# Substitutions in a nanobody against Bacillus subtilis YjbL

The surface this binder covers on YjbL, a UPF0738 family protein from Bacillus subtilis, has three parts. A group of strands presents aliphatic and aromatic side chains among polar ones, a helical stretch offers glutamates and a tyrosine, and neighboring loops expose backbone groups for hydrogen bonding. The binder is a nanobody, a single antibody domain with three binding loops, CDR1 to CDR3. Nothing here comes from experiment: structures and binding effects alike are computational predictions.

Target sequence: MQNRIEILNATLSDDQLRLACQTEGNEAERKPSGQMLVDSDHFAFVYILELADSFEYVIIKEHVWPELKQAHAQKIPVVLEAGDQTIELAGLHEELEYLLENIKDNANYGEEMEEKVKRVFL

Starting nanobody: EVQLVESGGGLVQPGGSLRLSCAASGFTFSNYDMYWVRQAPGKGLEWVSEIRALRNTIKYPQSVRGRFTISRDNAKNTLYLQMNSLRPEDTAVYYCAKGGEGFSLEGFLEGTGVRGQGTLVTVSS

The two are predicted to dock like this:
């Protein structure tokens, strides 16, 4: 089992950006970590969820980025719908702001990742 | 040519302290986010700490917050992890890892990405 959560689609409203995914049913309680990583090889932002003794990785690929940009502009809360749980991805906007600034200013994520991010977000 | 070499592991009693070092070469160390991860016997890799290149922002999971401190010395191309109040569940091989170009979640979780060979920390009474 990969502990990966792939996002199927994103639905933006005035109150929330809702990320829909396939989960493996009723897992243990998931807590937002407030941390995101950049997967430069697969062109994704990765938000980390904490479980009691493990992590899950929410994979936010390019097809979500247009909606994510809109939510980020207005700091609309981003929530993950995982089975019976709805989890706000706390701190996501602060993390995304850092990652966008880092990609813009330092150029260390590879040319293709940087180009894709700039095309959508900058 | 990117090389990361961890050191400082050893055997320590519960409640003790260790300081890990990671010597980096083959890239401009100061430009990259750096990580510590660990792998306990029979388990997958667990994120332990991150220190960011821009603004030197530092992040920890709850399992180590307040006990572990990551730091970097860009002049020496060295990453550190100060581990205090060690517990038996901290027993693991500890690796440092480089972010940025060439980083993938799969490589990070499976140990096939840009990381060192590890240093063993054993916490046992």
């Amino acid at each position: 089992m990969q502990n990966r959560i792939e996002i199927l689609n994103a639905t933006l409203s005035d109150d929330q950006l809702r990320l829909a995914c396939q989960t493996e049913g009723n897992e243990a309680e998931r807590k937002p970590s407030g941390q995101m990583l950049v997967d430069s090889d697969h062109f994704a932002f990765v938000y980390i969820l904490e479980l009691a003794d493990s992590f899950e990785y929410v994979i936010i690929k390019e097809h979500v980025w247009p909606e994510l940009k809109q939510a980020h502009a207005q700091k609309i809360p981003v929530v993950l719908e995982a089975g019976d749980q709805t989890i706000e991805l706390a701190g996501l906007h602060e993390e995304l702001e850092y990652l966008l600034e880092n990609i813009k200013d330092n150029a260390n994520y590879g040319e293709e990742m940087e180009e894709k991010v700039k095309r959508v977000f900058l | 040519e990117v090389q990361l070499v961890e050191s400082g592991g050893g055997l320590v009693q519960p409640g003790g302290s260790l300081r890990l070092s990671c010597a980096a070469s083959g890239f401009t160390f100061s430009n990259y986010d750096m990580y510590w991860v660990r792998q306990a016997p029979g388990k997958g890799l667990e994120w332990v700490s991150e220190i960011r290149a821009l603004r030197n922002t530092i992040k920890y999971p709850q399992s180590v917050r307040g006990r572990f401190t990551i730091s970097r010395d860009n002049a020496k191309n060295t990453l550190y992890l100060q581990m205090n109040s060690l517990r038996p569940e901290d027993t693991a091989v500890y690796y440092c890892a480089k972010g940025g170009e060439g980083f993938s979640l799969e490589g990070f979780l499976e140990g096939t990405g840009v990381r060192g060979q590890g240093t063993l920390v054993t916490v046992s009474s």

Residues are numbered sequentially along each chain, without an antibody numbering scheme. At the start, the binder's CDR2 lies against target Gln35, Glu95 and Tyr98, and its framework rests on target Phe55. CDR1 and CDR3 both reach target Leu37 and Asn108. Each variant is made from the best design so far, called the working design, and compared with it.

## Phe108Trp

With the starting nanobody as the baseline, Phe108Trp keeps predicted affinity about level. In CDR3, phenylalanine only grazes target Leu37, whereas the larger tryptophan packs against it. Elsewhere, binder Arg52 loses its hydrogen bond to the backbone of target Met36, so gains and losses may cancel. The working design stays as it is.

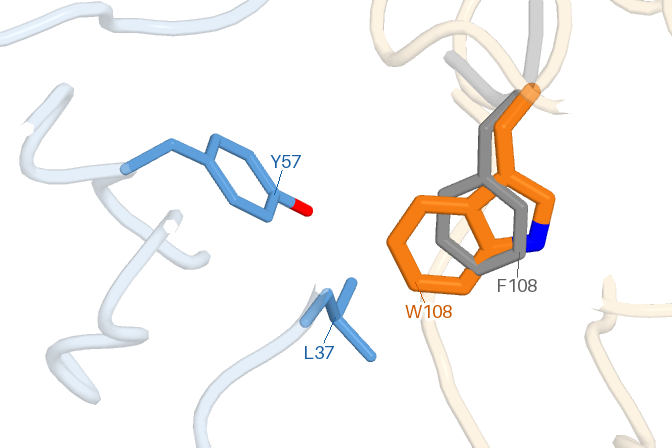
Phe108Trp beside target Leu37 and Tyr57, with the old side chain in gray, the new one in orange and target residues in blue. In every panel, a dashed line is a polar contact in that particular model; the text follows the consensus of the predictions, so the two can differ.

## Asn31Ser

Asn31Ser seems to leave predicted affinity intact. This CDR1 residue bonds to target Asn108 through its backbone, and serine keeps that bond while adding one to target Asn106. A contact made by the main chain plausibly tolerates a change of side chain. The substitution is not adopted.

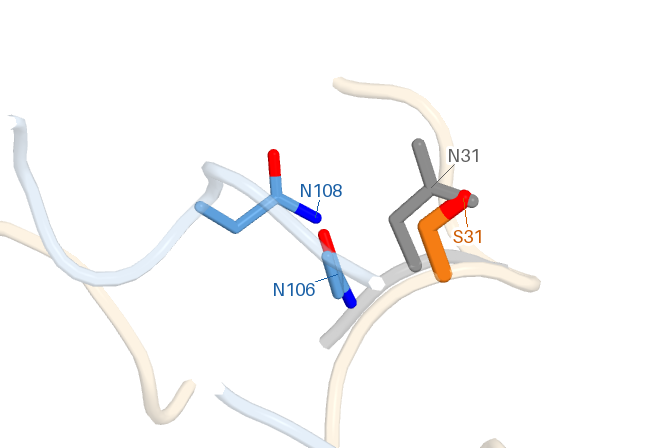
Asn31Ser with target Asn106 and Asn108.

## Leu54Ala and Leu109Tyr

Carrying Leu54Ala and Leu109Tyr, the binder is predicted to be severely impaired in binding relative to the working design. Beforehand, Leu54 in CDR2 lies against target Tyr98, Glu101 and Asn102, and Leu109 in CDR3 against target Tyr57. The variant cannot be placed reliably on the target, so its contacts are unknown. Lost hydrophobic surface and added aromatic bulk are both possible causes, and neither change is kept.

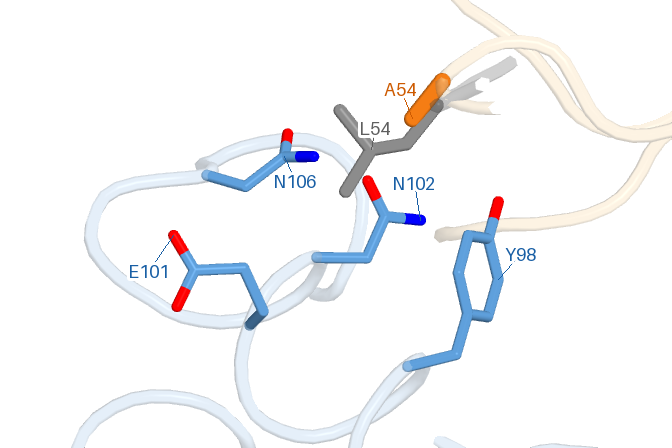
Leu54Ala with target Tyr98, Glu101, Asn102 and Asn106.

## Glu50Ser and Glu101Asp

After Glu50Ser and Glu101Asp, modelled binding improves greatly. In CDR2, serine preserves the glutamate's hydrogen bond to target Gln35 with a smaller, uncharged side chain. In CDR3, aspartate keeps the backbone pairing with target Asn108, while its packing shifts from target Tyr109 and Gly110 to Asn108 and Tyr109.

Binder Trp47 also gains contact with target Ser33, and the backbones of binder Ala53 and Leu54 bond to target Tyr98. Shorter side chains may let the surfaces settle closer, though this variant alone cannot divide the credit. Both substitutions enter the working design.

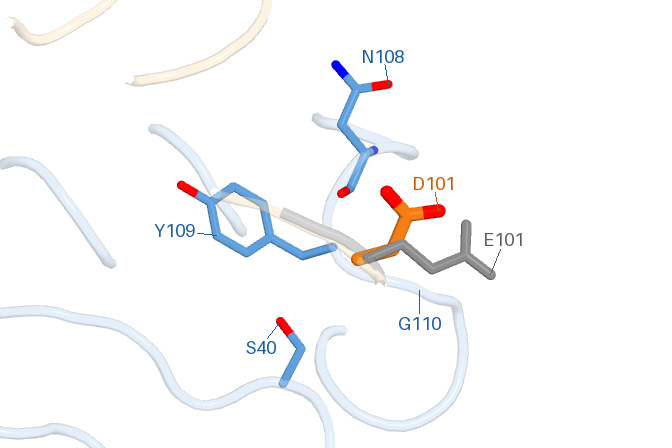
Glu101Asp with target Ser40, Asn108, Tyr109 and Gly110.

## Arg55Ile and Asp101Arg

Against the working design, Arg55Ile with Asp101Arg is expected to lose on binding. In CDR2, isoleucine still touches target Tyr98 but cannot make the arginine's salt bridge to target Glu101. Binder Arg101 retains the backbone bond to target Asn108, while binder Leu54 loses its contacts with target Tyr98 and Asn102. Either a disturbed CDR2 or the charge reversal in CDR3 could be responsible. The pair is dropped.

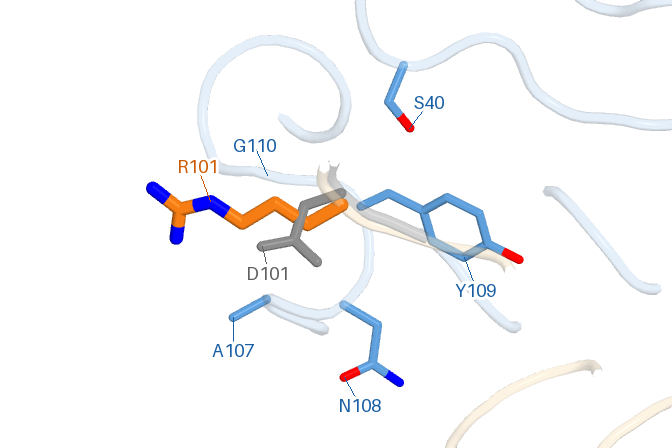
Asp101Arg with target Ser40 and Ala107 through Gly110.

## Ile58Glu and Phe108Trp

Taken together, Ile58Glu and Phe108Trp raise predicted affinity slightly above the working design's. Binder position 58, in CDR2, makes no lasting target contact with either side chain. Binder Trp108 keeps the packing on target Leu37 and adds packing and a hydrogen bond with target Tyr57. Unlike phenylalanine, tryptophan has a ring NH that can donate such a bond.

That is an appealing explanation, but tryptophan alone made no clear difference in the starting nanobody, so the source of this small gain is uncertain. Both substitutions are carried forward.

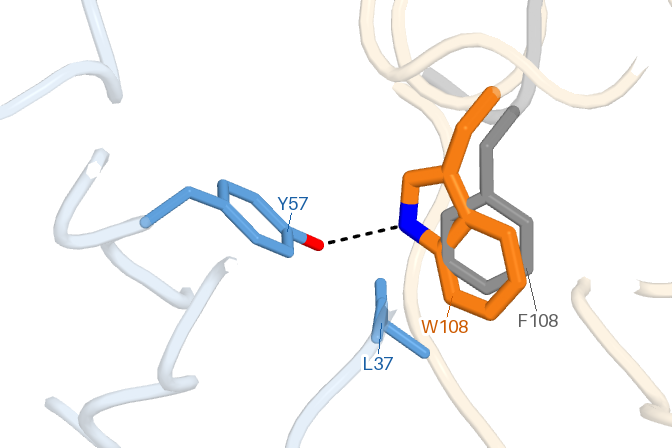
Phe108Trp with target Leu37 and Tyr57.

## Arg55Gly

Arg55Gly seems to enhance computed affinity. The binder gives up its salt bridge to target Glu101, and glycine makes no persistent contact in its place. Other contacts disappear too, including the hydrogen bond from binder Asp33 to target Tyr109, so the contacts do not explain the gain. Glycine may allow CDR2 a more comfortable backbone conformation. It joins the working design.

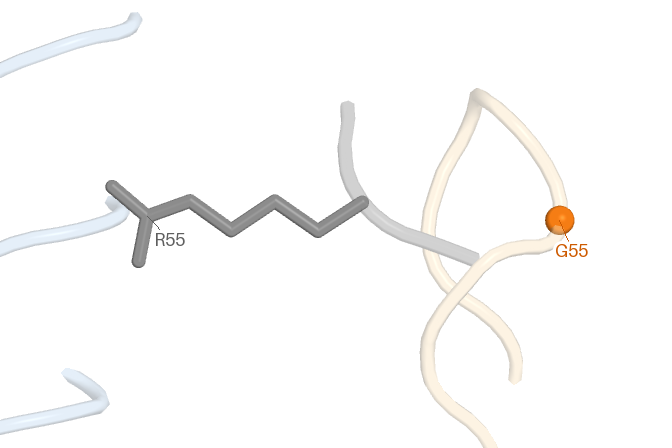
Arg55Gly, with the old binder laid onto the new pose and no target residue near enough to draw.

## Gly102Tyr

With Gly102Tyr, the binder is predicted to bind far less well than the working design. This CDR3 glycine only brushes target Ser40 and Asp41. Tyrosine packs against both and against target Tyr109, and forms hydrogen bonds with target Asp41 and Asn108.

However, binder Tyr32, Tyr35 and Lys59 lose their packing on target Asn108, Leu37 and Gln35, respectively. The ring may win local contacts by displacing the rest of the interface. Glycine stays.

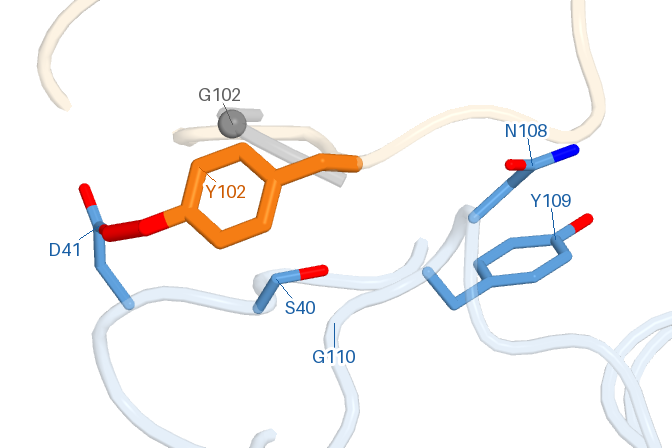
Gly102Tyr with target Ser40, Asp41, Asn108, Tyr109 and Gly110.

## Ser50Glu

Predicted binding deteriorates sharply after Ser50Glu, which restores the starting residue. Serine bonds to target Gln35, while the glutamate variant yields no trustworthy arrangement of the complex. This reversal isolates binder position 50 and suggests that serine mattered in the earlier paired gain. Glutamate made a bond to the same residue at the start, so its bulk or charge is the likelier problem. Serine is retained.

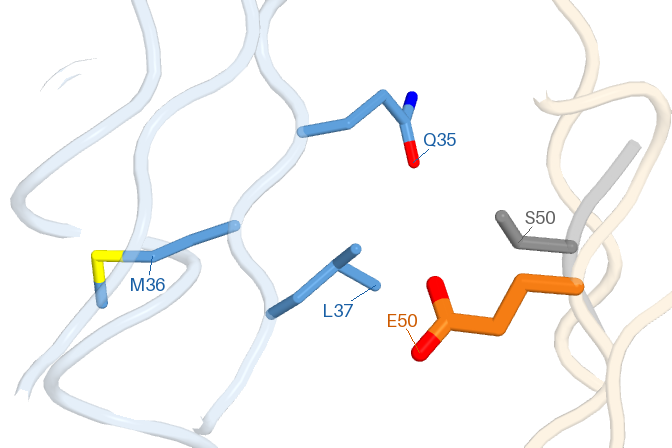
Ser50Glu with target Gln35, Met36 and Leu37.

## Arg52Met and Lys59Thr

Arg52Met with Lys59Thr is expected to lose heavily to the working design on binding. Both original CDR2 residues form salt bridges with target Glu95. The arginine also rests on target Tyr98, and the lysine engages target Gly34 and Gln35. No dependable pose emerges for the variant, but its neutral side chains cannot form those salt bridges, which is a plausible cause. Neither substitution is kept.

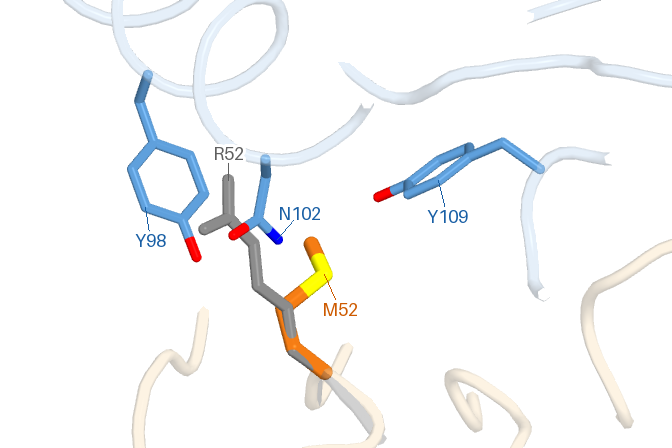
Arg52Met with target Tyr98, Asn102 and Tyr109, the old binder laid onto the new pose.

## Asp101Glu

Asp101Glu keeps predicted affinity near the working design's baseline. Either acid pairs its backbone with target Asn108 and lies against target Tyr109, although glutamate gives up the packing on Asn108. The extra methylene appears to matter little, which further points to Glu50Ser as the main source of the earlier gain. Aspartate remains.

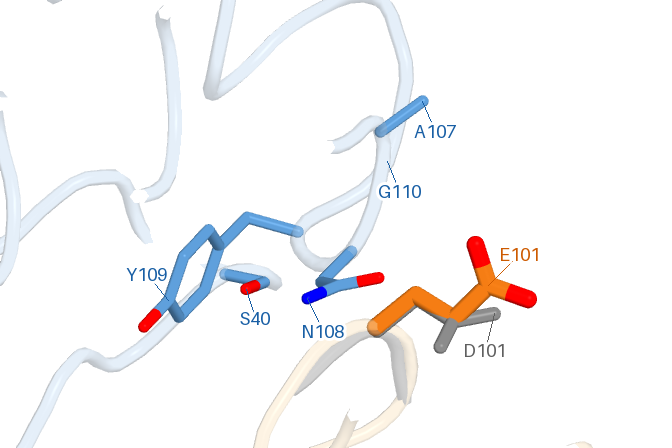
Asp101Glu with target Ser40 and Ala107 through Gly110.

## Gly100Phe and Asp101Tyr

Gly100Phe and Asp101Tyr together seem to diminish modelled affinity greatly. In CDR3, phenylalanine trades the glycine's backbone bond to target Ser40 for packing against target Leu37, Val38, Leu99 and Tyr109. Binder Tyr101 still touches target Asn108 and Tyr109 but loses the backbone pairing, and binder Phe103 loses its own with target Asp41. The added rings probably push the loop out of its hydrogen-bonding position, though their separate effects are unknown. Both are discarded.

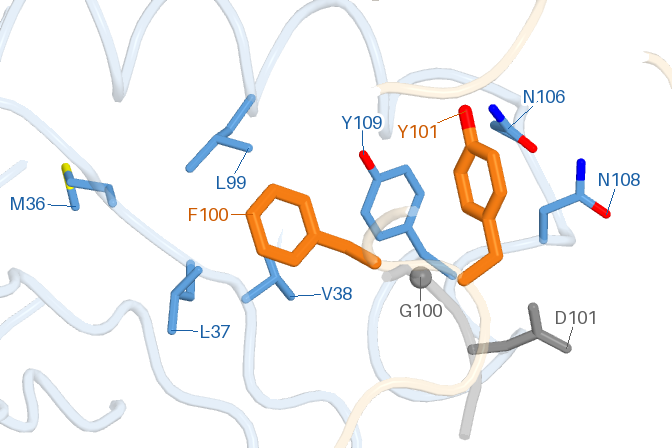
Gly100Phe and Asp101Tyr with target residues including Leu37, Val38, Leu99, Asn108 and Tyr109.

## Arg52Gly

Carrying Arg52Gly, the binder is strongly impaired in predicted binding. The salt bridge to target Glu95 disappears, and packing against target Tyr98 dwindles to a glancing touch. Binder Phe103 and Leu105 also lose contact with target Val38 and Val46, respectively. A new salt bridge from binder Arg65 to target Glu50 evidently does not compensate. Binder Arg52 appears to anchor the interface through both charge and reach, and it stays.

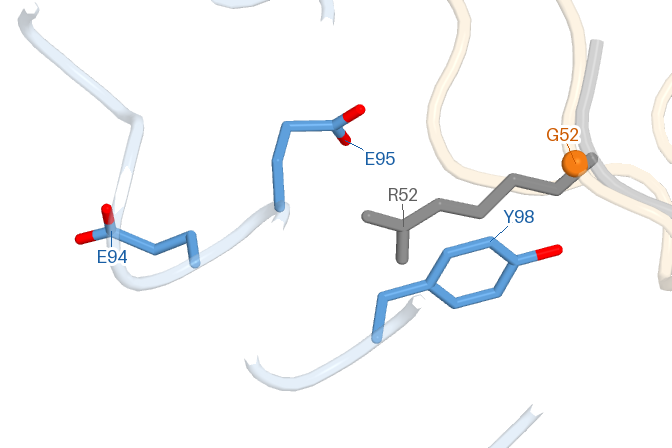
Arg52Gly with target Glu94, Glu95 and Tyr98.

## Leu109Tyr

Computed binding deteriorates after Leu109Tyr. Leucine sits against target Arg4 and Tyr57. Tyrosine keeps these contacts, reaches target Asn3, and bonds to the backbone of target Asn3 and Arg4. The contacts do not account for the loss, though the cost of stripping water from polar groups might contribute. Leucine is retained.

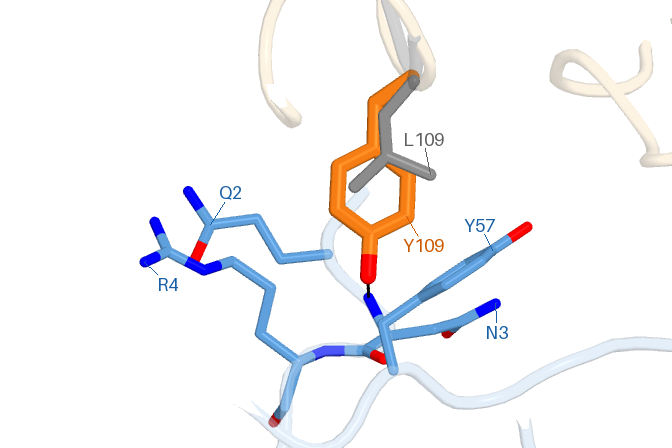
Leu109Tyr with target Gln2, Asn3, Arg4 and Tyr57.

## Gly100His and Leu109Asn

Against the working design, Gly100His with Leu109Asn is predicted to lose on binding by a wide margin. The original glycine bonds to target Ser40, and the leucine covers target Arg4 and Tyr57. The new complex is too uncertain for its contacts to be read. Histidine may crowd the loop, and asparagine offers less hydrophobic surface, but neither can be singled out. The pair is set aside.

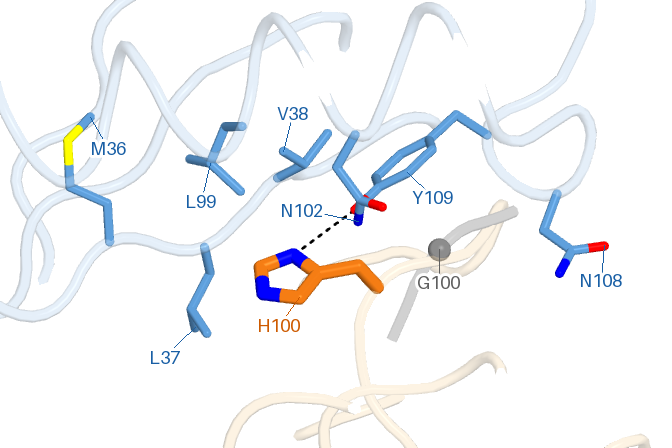
Gly100His with target residues including Leu37, Val38, Leu99 and Tyr109.

## Ser50Glu and Thr57Ile

With the working design as the baseline, Ser50Glu and Thr57Ile lower predicted affinity greatly. In CDR2, Ser50 bonds to target Gln35, while Thr57 has no stable target contact. The variant finds no convincing placement on the target. Ser50Glu alone already causes a large loss, so we learn only that isoleucine does not rescue it. Neither is adopted.

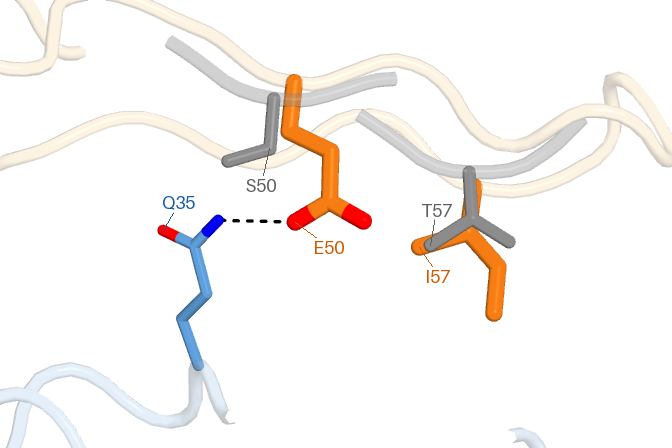
Ser50Glu and Thr57Ile with target Gln35.

## The resulting design

The best design overall carries Glu50Ser, Arg55Gly, Ile58Glu, Glu101Asp and Phe108Trp. It is predicted to bind far better than the starting nanobody, and its interface is modelled with confidence.

Final nanobody: EVQLVESGGGLVQPGGSLRLSCAASGFTFSNYDMYWVRQAPGKGLEWVSSIRALGNTEKYPQSVRGRFTISRDNAKNTLYLQMNSLRPEDTAVYYCAKGGDGFSLEGWLEGTGVRGQGTLVTVSS

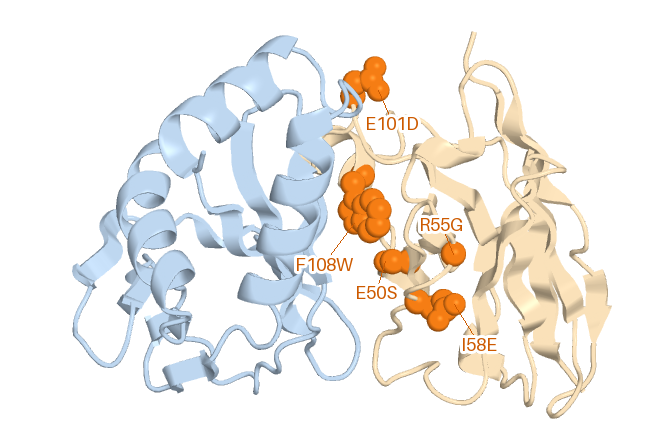
The whole final complex, with the target in pale blue, the binder in pale orange and the side chains that differ from the start as orange spheres.

## What YjbL wants from a binder

In CDR2, the predictions favor small, neutral serine over glutamate at position 50, facing target Gln35. They also favor long, positive side chains opposite target Glu95. The evidence is direct for binder Arg52, whereas binder Lys59 is changed only alongside it. At binder position 55, glycine is preferred even at the price of a salt bridge.

Across the target's strands, the modelled interface rests on the binder's aromatic and aliphatic residues: Tyr35, Trp47, Phe103, Leu105, Trp108 and Leu109. Binder position 108 accepts phenylalanine or tryptophan, and position 109 does better with leucine than with tyrosine.

At the target's loops, the predictions favor preserving the backbone hydrogen bonds of CDR3, with glycine at binder positions 100 and 102 and either acidic residue at 101. They argue against a bulky ring at 102 and probably at 100, where rings appear only in paired substitutions. Above all, they discourage adding local contacts at the expense of the fit across the rest of the interface.